# Nanobody design review: a bacterial ribosomal subunit interface protein

Target, a bacterial ribosomal subunit interface protein: MIIQFNTGDVTFFEEDQQYFEKRLQGITKYLGKHAGDEDSVRIEVKLSKDKHHSGDKFHGKLYMTSPHGGKFMAEADNEDIKGLADKLKKSLREQVIKFNETH

Starting nanobody, numbered sequentially along the chain: DVQLVESGGGLVQPGGSLRLSCAASGFTFSNYFMGWFRQAPGKEREFIGSIVPEGDFTFYAVSEKGRFTISRDNSKNTLYLQMNSLRPEDTAVYYCAADQSKELSEQYDYWGQGTLVTVSS

In silico complex, binder last:
């Protein structure tokens, strides 16, 4: 699994990156027989500063691609980066589990 | 009505280059994940690569690494495939495809009719 960060003008510390990587790396165990090798699955995490009606501070997008044309996009808002990582990881995990059940 | 129309196919000599276009209509192009596929005679359809809605992240099948470049122009609702160093094994019908990618899937909702690329001396 290769993870690329596009942080824009968001301040993104090494601690935040390590948290994201730790949360997302656990997804590989759910890929099962549909996983390519580790380098075949690519993830882009895009961050931006945003203010919604709810007062959320950060917006995040996650793109995932796989060797046979598998693709997924999730997005979320959160007041901090670690909570954003948790929301994006939850969305991706649910989709990988569902994909394995139907494939 | 959703429409994807590929163009730019034709006959090219080995080592040559071609640029394919895919004109999109009937949906908000900038919200869609786009992909290129091809199908050679007697073979299954093969994934070439894909590009995210914003156009700043691309993914290529390992076999096409380094020769093909995918791009998009969201202001023109157009997807592109630049093919360089073409070989006879690149002969195929080339398809563009579109999907919103709200679920993890290898399936695309919308497909073009294809454009034929023939690489032959």
């Amino acid at each position: 699994m290769i993870i690329q960060f596009n942080t824009g003008d968001v301040t993104f510390f090494e601690e935040d990156q390590q948290y994201f990587e730790k949360r997302l790396q656990g997804i590989t165990k759910y890929l099962g027989k549909h996983a390519g090798d580790e380098d075949s699955v690519r993830i882009e995490v895009k961050l931006s500063k945003d203010k919604h009606h709810s007062g959320d501070k950060f917006h995040g997008k996650l793109y995932m691609t796989s060797p046979h044309g598998g693709k997924f996009m999730a997005e979320a808002d959160n007041e901090d980066i670690k909570g954003l990582a948790d929301k994006l990881k939850k969305s991706l995990r649910e989709q990988v589990i569902k994909f394995n059940e139907t494939h | 009505d959703v429409q994807l129309v590929e163009s730019g196919g034709g006959l090219v000599q080995p080592g040559g280059s071609l640029r394919l276009s895919c004109a999109a209509s009937g949906f908000t192009f900038s919200n869609y994940f786009m992909g290129w596929f091809r199908q050679a005679p007697g073979k299954e359809r093969e994934f070439i690569g894909s590009i995210v809605p914003e156009g700043d992240f691309t993914f290529y099948a390992v076999s096409e690494k380094g020769r093909f470049t995918i791009s998009r122009d969201n202001s023109k609702n157009t997807l592109y495939l630049q093919m360089n160093s073409l070989r006879p094994e690149d002969t195929a019908v080339y398809y563009c495809a579109a999907d919103q990618s709200k679920e993890l899937s290898e399936q695309y909702d919308y497909w073009g009719q294809g454009t034929l690329v023939t690489v032959s001396s």

All structures and binding effects described here are computed predictions; none is measured.

## CDR3 and the target surface around Lys71

The first design makes the edits L104P and E106T in CDR3. Given these edits, it is expected to bind far more weakly than the parent, meaning the best design so far, here the starting nanobody.

In the parent, Leu104 lies against target Met64, Lys71, Phe72, Gln95, Val96 and Phe99, a largely nonpolar patch where strands meet a helix. Binder Glu106 rests on target His68, Gly69, Gly70 and Phe99. The variant cannot be placed reliably on the target. Proline may remove packing and distort the loop, but this design does not separate the two edits.

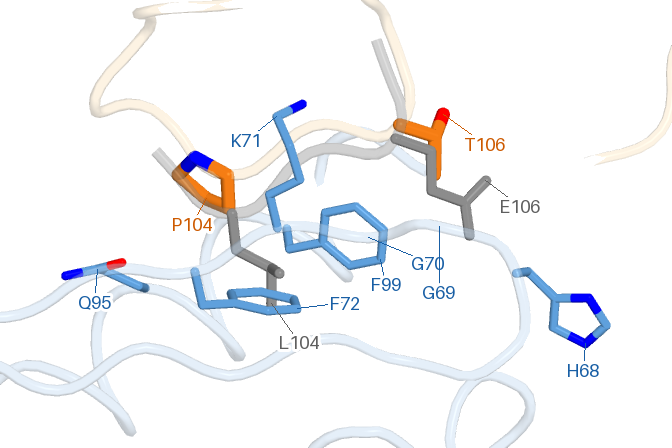
L104P and E106T, with old side chains in gray, new ones in orange, and target residues including His68, Phe72 and Phe99 in blue. Each close-up shows one of several predicted models, with close polar atoms joined by dashes; the text counts only contacts that most of the models share.

The next design carries Y108D, further along CDR3. With this edit, the binder is expected to bind much less tightly. The parent's Tyr108 leans against target Lys71, and the aspartate variant has no dependable bound model. A negative charge near lysine can look attractive, but the result suggests that this position needs a broad ring against the lysine's hydrocarbon stem.

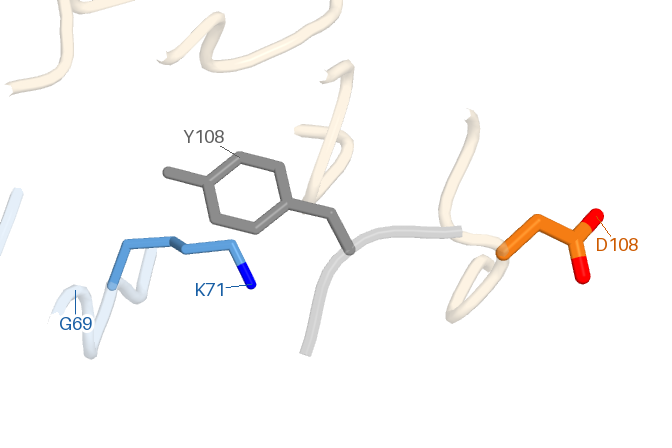
Y108D laid onto the parent's pose, beside target Gly69 and Lys71.

## CDR2 on the strands, CDR3 beside the helix

E54R and D56T change the acidic residues of CDR2. What they produce, in the prediction, is much weaker binding. The parent's Glu54 forms a salt bridge with target Lys61 and both touches and hydrogen-bonds to target Tyr63. Binder Asp56 pairs with target Lys46 and hydrogen-bonds to target Asn6, though it sits near the like charge of target Glu44. No convincing complex emerges, plausibly because the loop now presents a positive charge to the target's lysines.

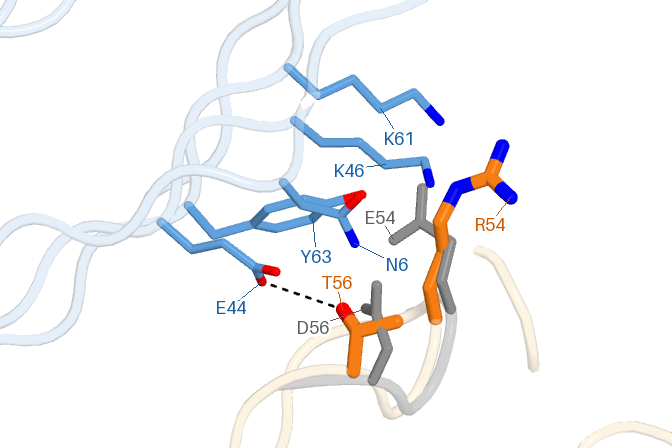
E54R and D56T with target Asn6, Glu44, Lys46, Lys61 and Tyr63.

Another design combines D56N in CDR2 with E103L in CDR3. If tested, it is predicted to come out far behind the parent. Each edit removes a charge used in a salt bridge: binder Asp56 pairs with target Lys46, and binder Glu103 with target Lys98. The variant's placement is uncertain, and the loss could come from either edit or their combination.

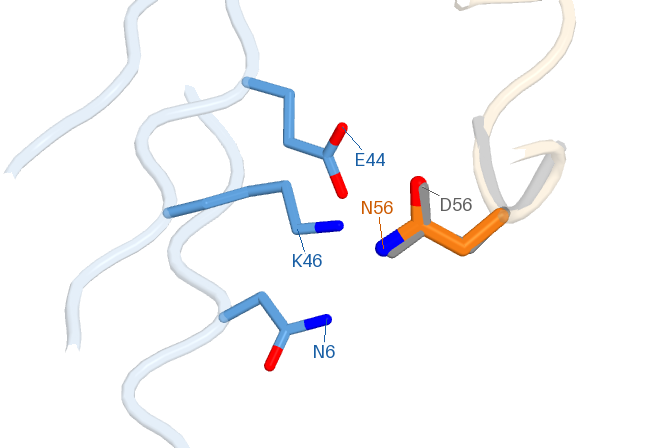
D56N laid onto the parent's pose, near target Asn6, Glu44 and Lys46.

Given V52M in CDR2 and E106P in CDR3, the variant is expected to fall far short of the parent in binding the target. The parent's Val52 touches target Tyr63, while its Glu106 lies along target His68 to Gly70. No reliable model shows the new contacts. Methionine could crowd the tyrosine, or proline could force an unsuitable bend in CDR3.

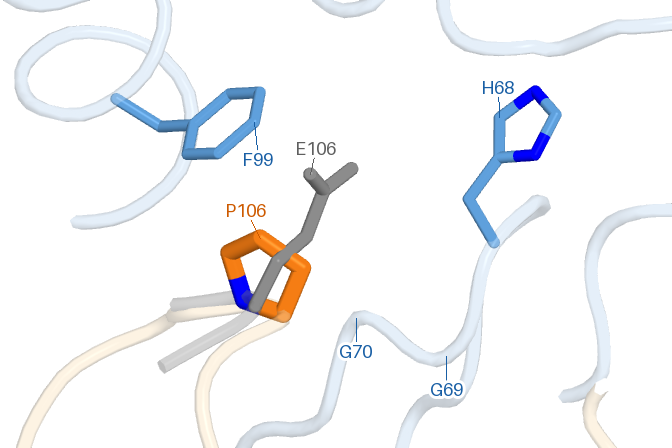
E106P with target His68, Gly69, Gly70 and Phe99.

With L104D alone, the binder is expected to bind much less tightly. The edit replaces the leucine that meets target Phe72, Val96 and Phe99 with a short, charged side chain, and no well-defined complex results. Aspartate probably pays heavily for leaving water while filling less of the patch. The starting nanobody remains the parent.

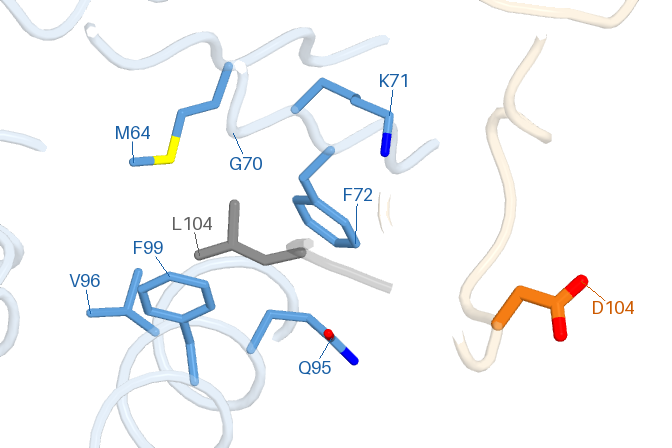
L104D laid onto the parent's pose, among target residues including Met64, Phe72, Val96 and Phe99.

## The target's Gly69 to Met73 segment and neighbouring helix

Y108W changes the aromatic ring late in CDR3. What it produces is tighter predicted binding, and this design becomes the parent. Binder Trp108 keeps the contact that tyrosine makes with target Lys71 and adds a hydrogen bond to the backbone of target Gly69. The indole appears to suit the site by offering both a flat face and an NH donor, neither of which an aspartate side chain supplies.

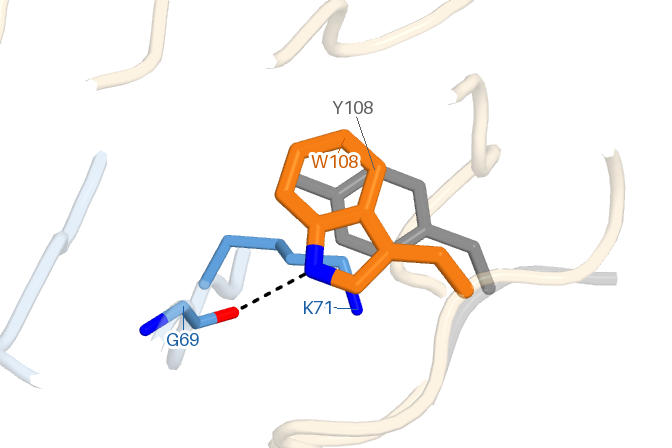
Y108W beside target Gly69 and Lys71.

The following design adds E54L in CDR2 and S101D in CDR3. If tested, it should, by prediction, finish far behind the new parent. Leucine cannot reproduce the polar bonds from binder Glu54 to target Lys61 and Tyr63. Binder Ser101 sits against target Lys71 and Phe72 and makes a backbone-to-backbone hydrogen bond with target Met73, a close fit that may not accept a charge. With no trustworthy structure for the variant, both explanations stay open.

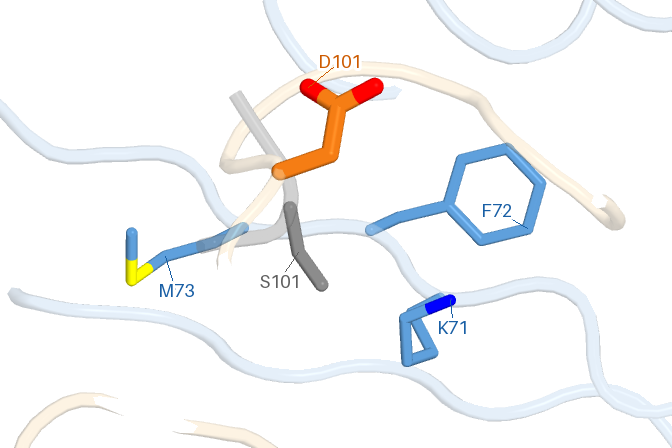
S101D with target Lys71, Phe72 and Met73.

Given E103K, a charge reversal in CDR3, the variant is expected to roughly equal the parent in binding the target. The salt bridge from binder Glu103 to target Lys98 disappears, and the new lysine only grazes target Lys71, Phe72 and Gln95. That bridge seems to contribute little, as is common for charge pairs exposed to water. The edit is not carried forward.

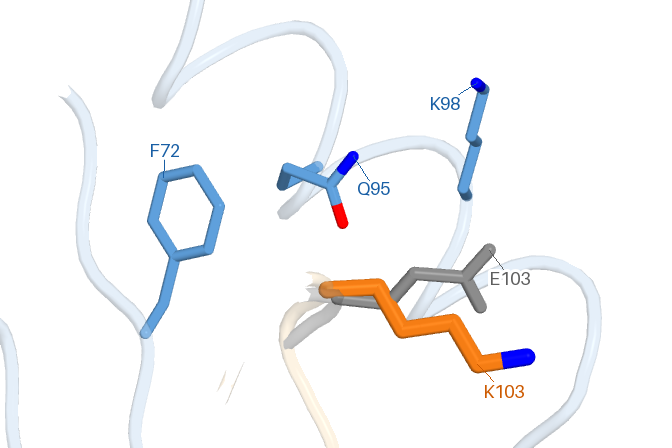
E103K near target Phe72, Gln95 and Lys98.

With L104Q, the binder is expected to hold the target far less tightly. The parent's leucine nestles against target Met64, Phe72, Val96 and Phe99, whereas the variant has no clear bound arrangement. Glutamine is neutral and near leucine in size, so this result and L104D together suggest that the patch disfavours polar side chains, charged or not.

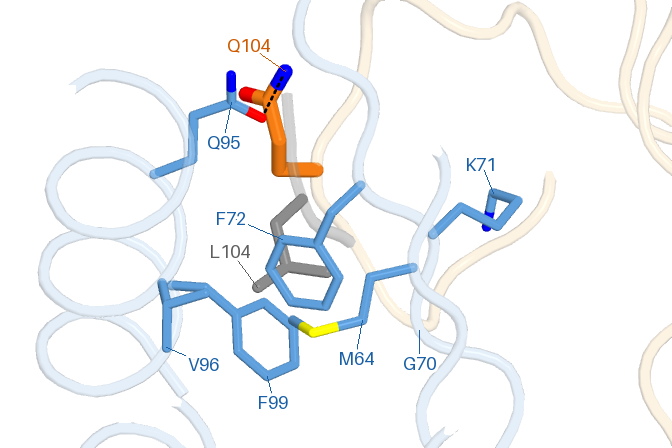
L104Q among target residues including Met64, Phe72, Gln95 and Phe99.

S101V and E106I put branched, nonpolar side chains into CDR3. What they produce is essentially unaltered predicted binding, and the parent stays. Binder Val101 still meets target Lys71 and Phe72 but lacks the backbone bond to target Met73. Binder Ile106 keeps target Phe99 while losing His68 and Gly69, and binder Phe33 loses contact with target Phe72. Added nonpolar surface may offset these losses, but the contacts alone do not explain the tie.

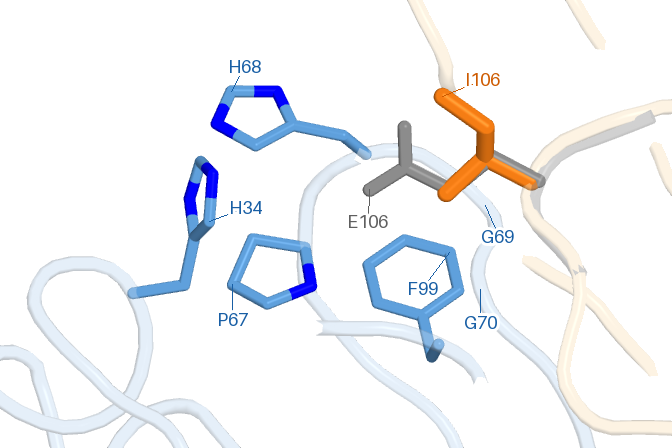
E106I with target His34, Pro67, His68, Gly69, Gly70 and Phe99.

E54D shortens an acidic side chain in CDR2 and comes paired with L104P. If this design is tested, it is expected to trail the parent by a wide margin. Aspartate might not reach target Lys61 and Tyr63 as glutamate does, and proline replaces the leucine lying between the target's strands and helix. The binding geometry is unresolved. The outcome matches every other replacement of binder Leu104, so it says little about E54D itself.

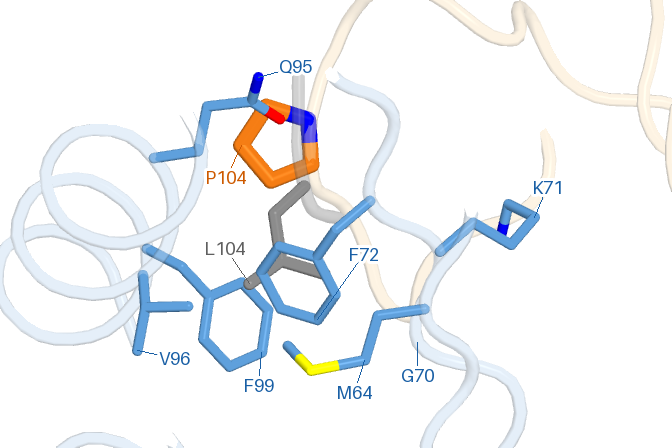
L104P among target residues including Phe72, Gln95, Val96 and Phe99.

Given V52I in CDR2 and S101A in CDR3, the variant is expected to far surpass the parent in binding the target. Both edits join Y108W in the new parent.

Their partners are unchanged: binder Ile52 touches target Tyr63, and binder Ala101 meets target Lys71 and Phe72 while keeping the backbone bond to Met73. Elsewhere, binder framework residue Phe47 gains contact with target Pro67, and binder Asp56 is no longer close to target Glu44. Isoleucine may fill space better, and alanine may avoid burying a hydroxyl, but neither edit can be credited alone.

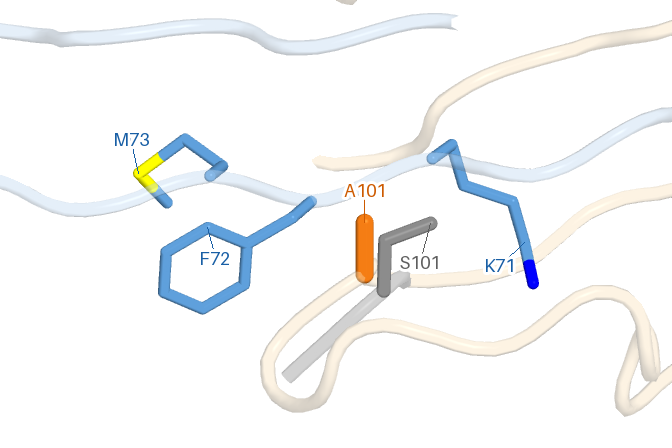
S101A with target Lys71, Phe72 and Met73.

With E103M, the binder is expected to bind about as tightly as the parent. Methionine lies against target Lys98, replacing the salt bridge with simple packing. Like E103K, this suggests a tolerant position that does not need a negative charge. The parent keeps Glu103.

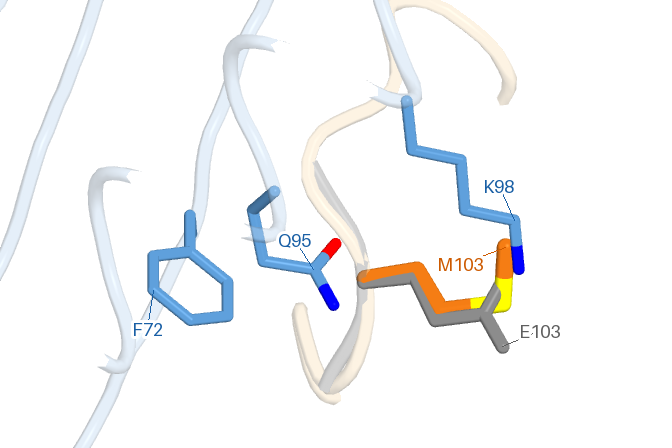
E103M near target Phe72, Gln95 and Lys98.

## The strand face around target Glu44 and Thr65

G55S and F59N both introduce polar side chains into CDR2. What they produce is tighter modelled binding, and both are carried forward.

Binder Gly55 has no consistent target contact, whereas Ser55 hydrogen-bonds to target Glu44. Binder Phe59 covers target Arg42, Thr65, Ser66 and Pro67. The asparagine keeps contact with target Arg42 and Thr65, and hydrogen-bonds to the Thr65 side chain and the backbones of Ser40 and Thr65.

Other contacts also shift. Binder Glu54 gains a salt bridge to target Lys46 but loses its packing against target Tyr63, while binder Asp56 releases target Asn6 and Lys46. Binder Ile52 reaches target Glu44, and binder Phe33 reaches target Met73. The new hydrogen bonds plausibly suit this polar surface, though each edit's share is unknown.

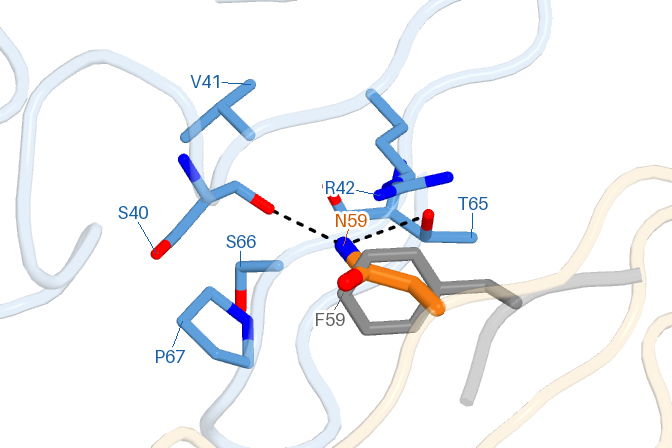
F59N with target Ser40, Val41, Arg42, Thr65, Ser66 and Pro67.

F33W enlarges an aromatic residue in CDR1. If tested, this design is predicted to come out far behind the parent, so the edit is dropped. Like phenylalanine, tryptophan touches target Tyr63, Thr65, Lys71 and Phe72, but it misses Met73. Binder Asn59 also loses its hydrogen bonds to the backbones of target Ser40 and Thr65. The larger ring may push the surfaces out of alignment, disturbing CDR2 next to it.

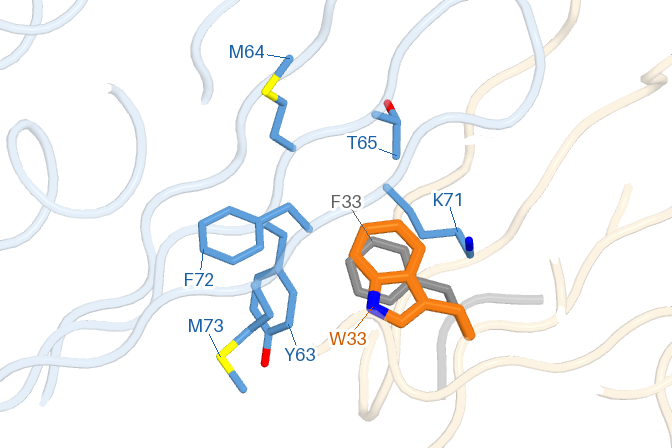
F33W with target Tyr63, Met64, Thr65, Lys71, Phe72 and Met73.

## The interface as a whole

The best design carries V52I, G55S, F59N, S101A and Y108W. It is predicted to bind far better than the starting nanobody, and its interface is modelled with confidence.

Its sequence: DVQLVESGGGLVQPGGSLRLSCAASGFTFSNYFMGWFRQAPGKEREFIGSIIPESDFTNYAVSEKGRFTISRDNSKNTLYLQMNSLRPEDTAVYYCAADQAKELSEQWDYWGQGTLVTVSS

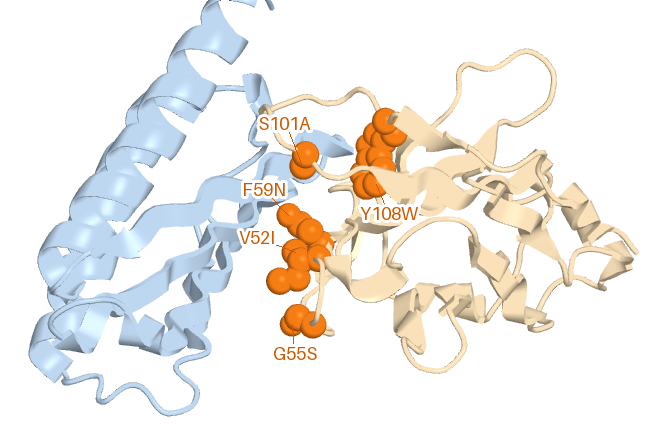
The whole final complex, with the target pale blue, the binder pale orange and side chains that differ from the start as orange spheres.

In the binder's CDR3, the predictions favour nonpolar Leu104 against target Phe72, Val96 and Phe99, and aromatic Trp108 against target Lys71, with a bond to the Gly69 backbone. That lysine is a hub, also held by a salt bridge from binder Asp99 and backbone hydrogen bonds involving binder Ser105 and Gln107. A small, neutral residue appears to suit binder position 101, while position 103 accepts glutamate, lysine or methionine.

Across the target's strands, the favoured binder combines hydrophobic Phe33 and Ile52 against target Tyr63 with acidic Glu54 beside target Lys46 and Lys61. Binder Ser55 and Asn59 supply short hydrogen-bonding side chains. The evidence supports V52I with S101A, and G55S with F59N, only as pairs.

The predictions argue against a polar residue at binder position 104, aspartate at 108 and tryptophan at 33. Less directly, because these edits appear only in pairs, they also discourage proline at binder positions 104 or 106, aspartate at 101, methionine at 52 and removing the negative charges of CDR2.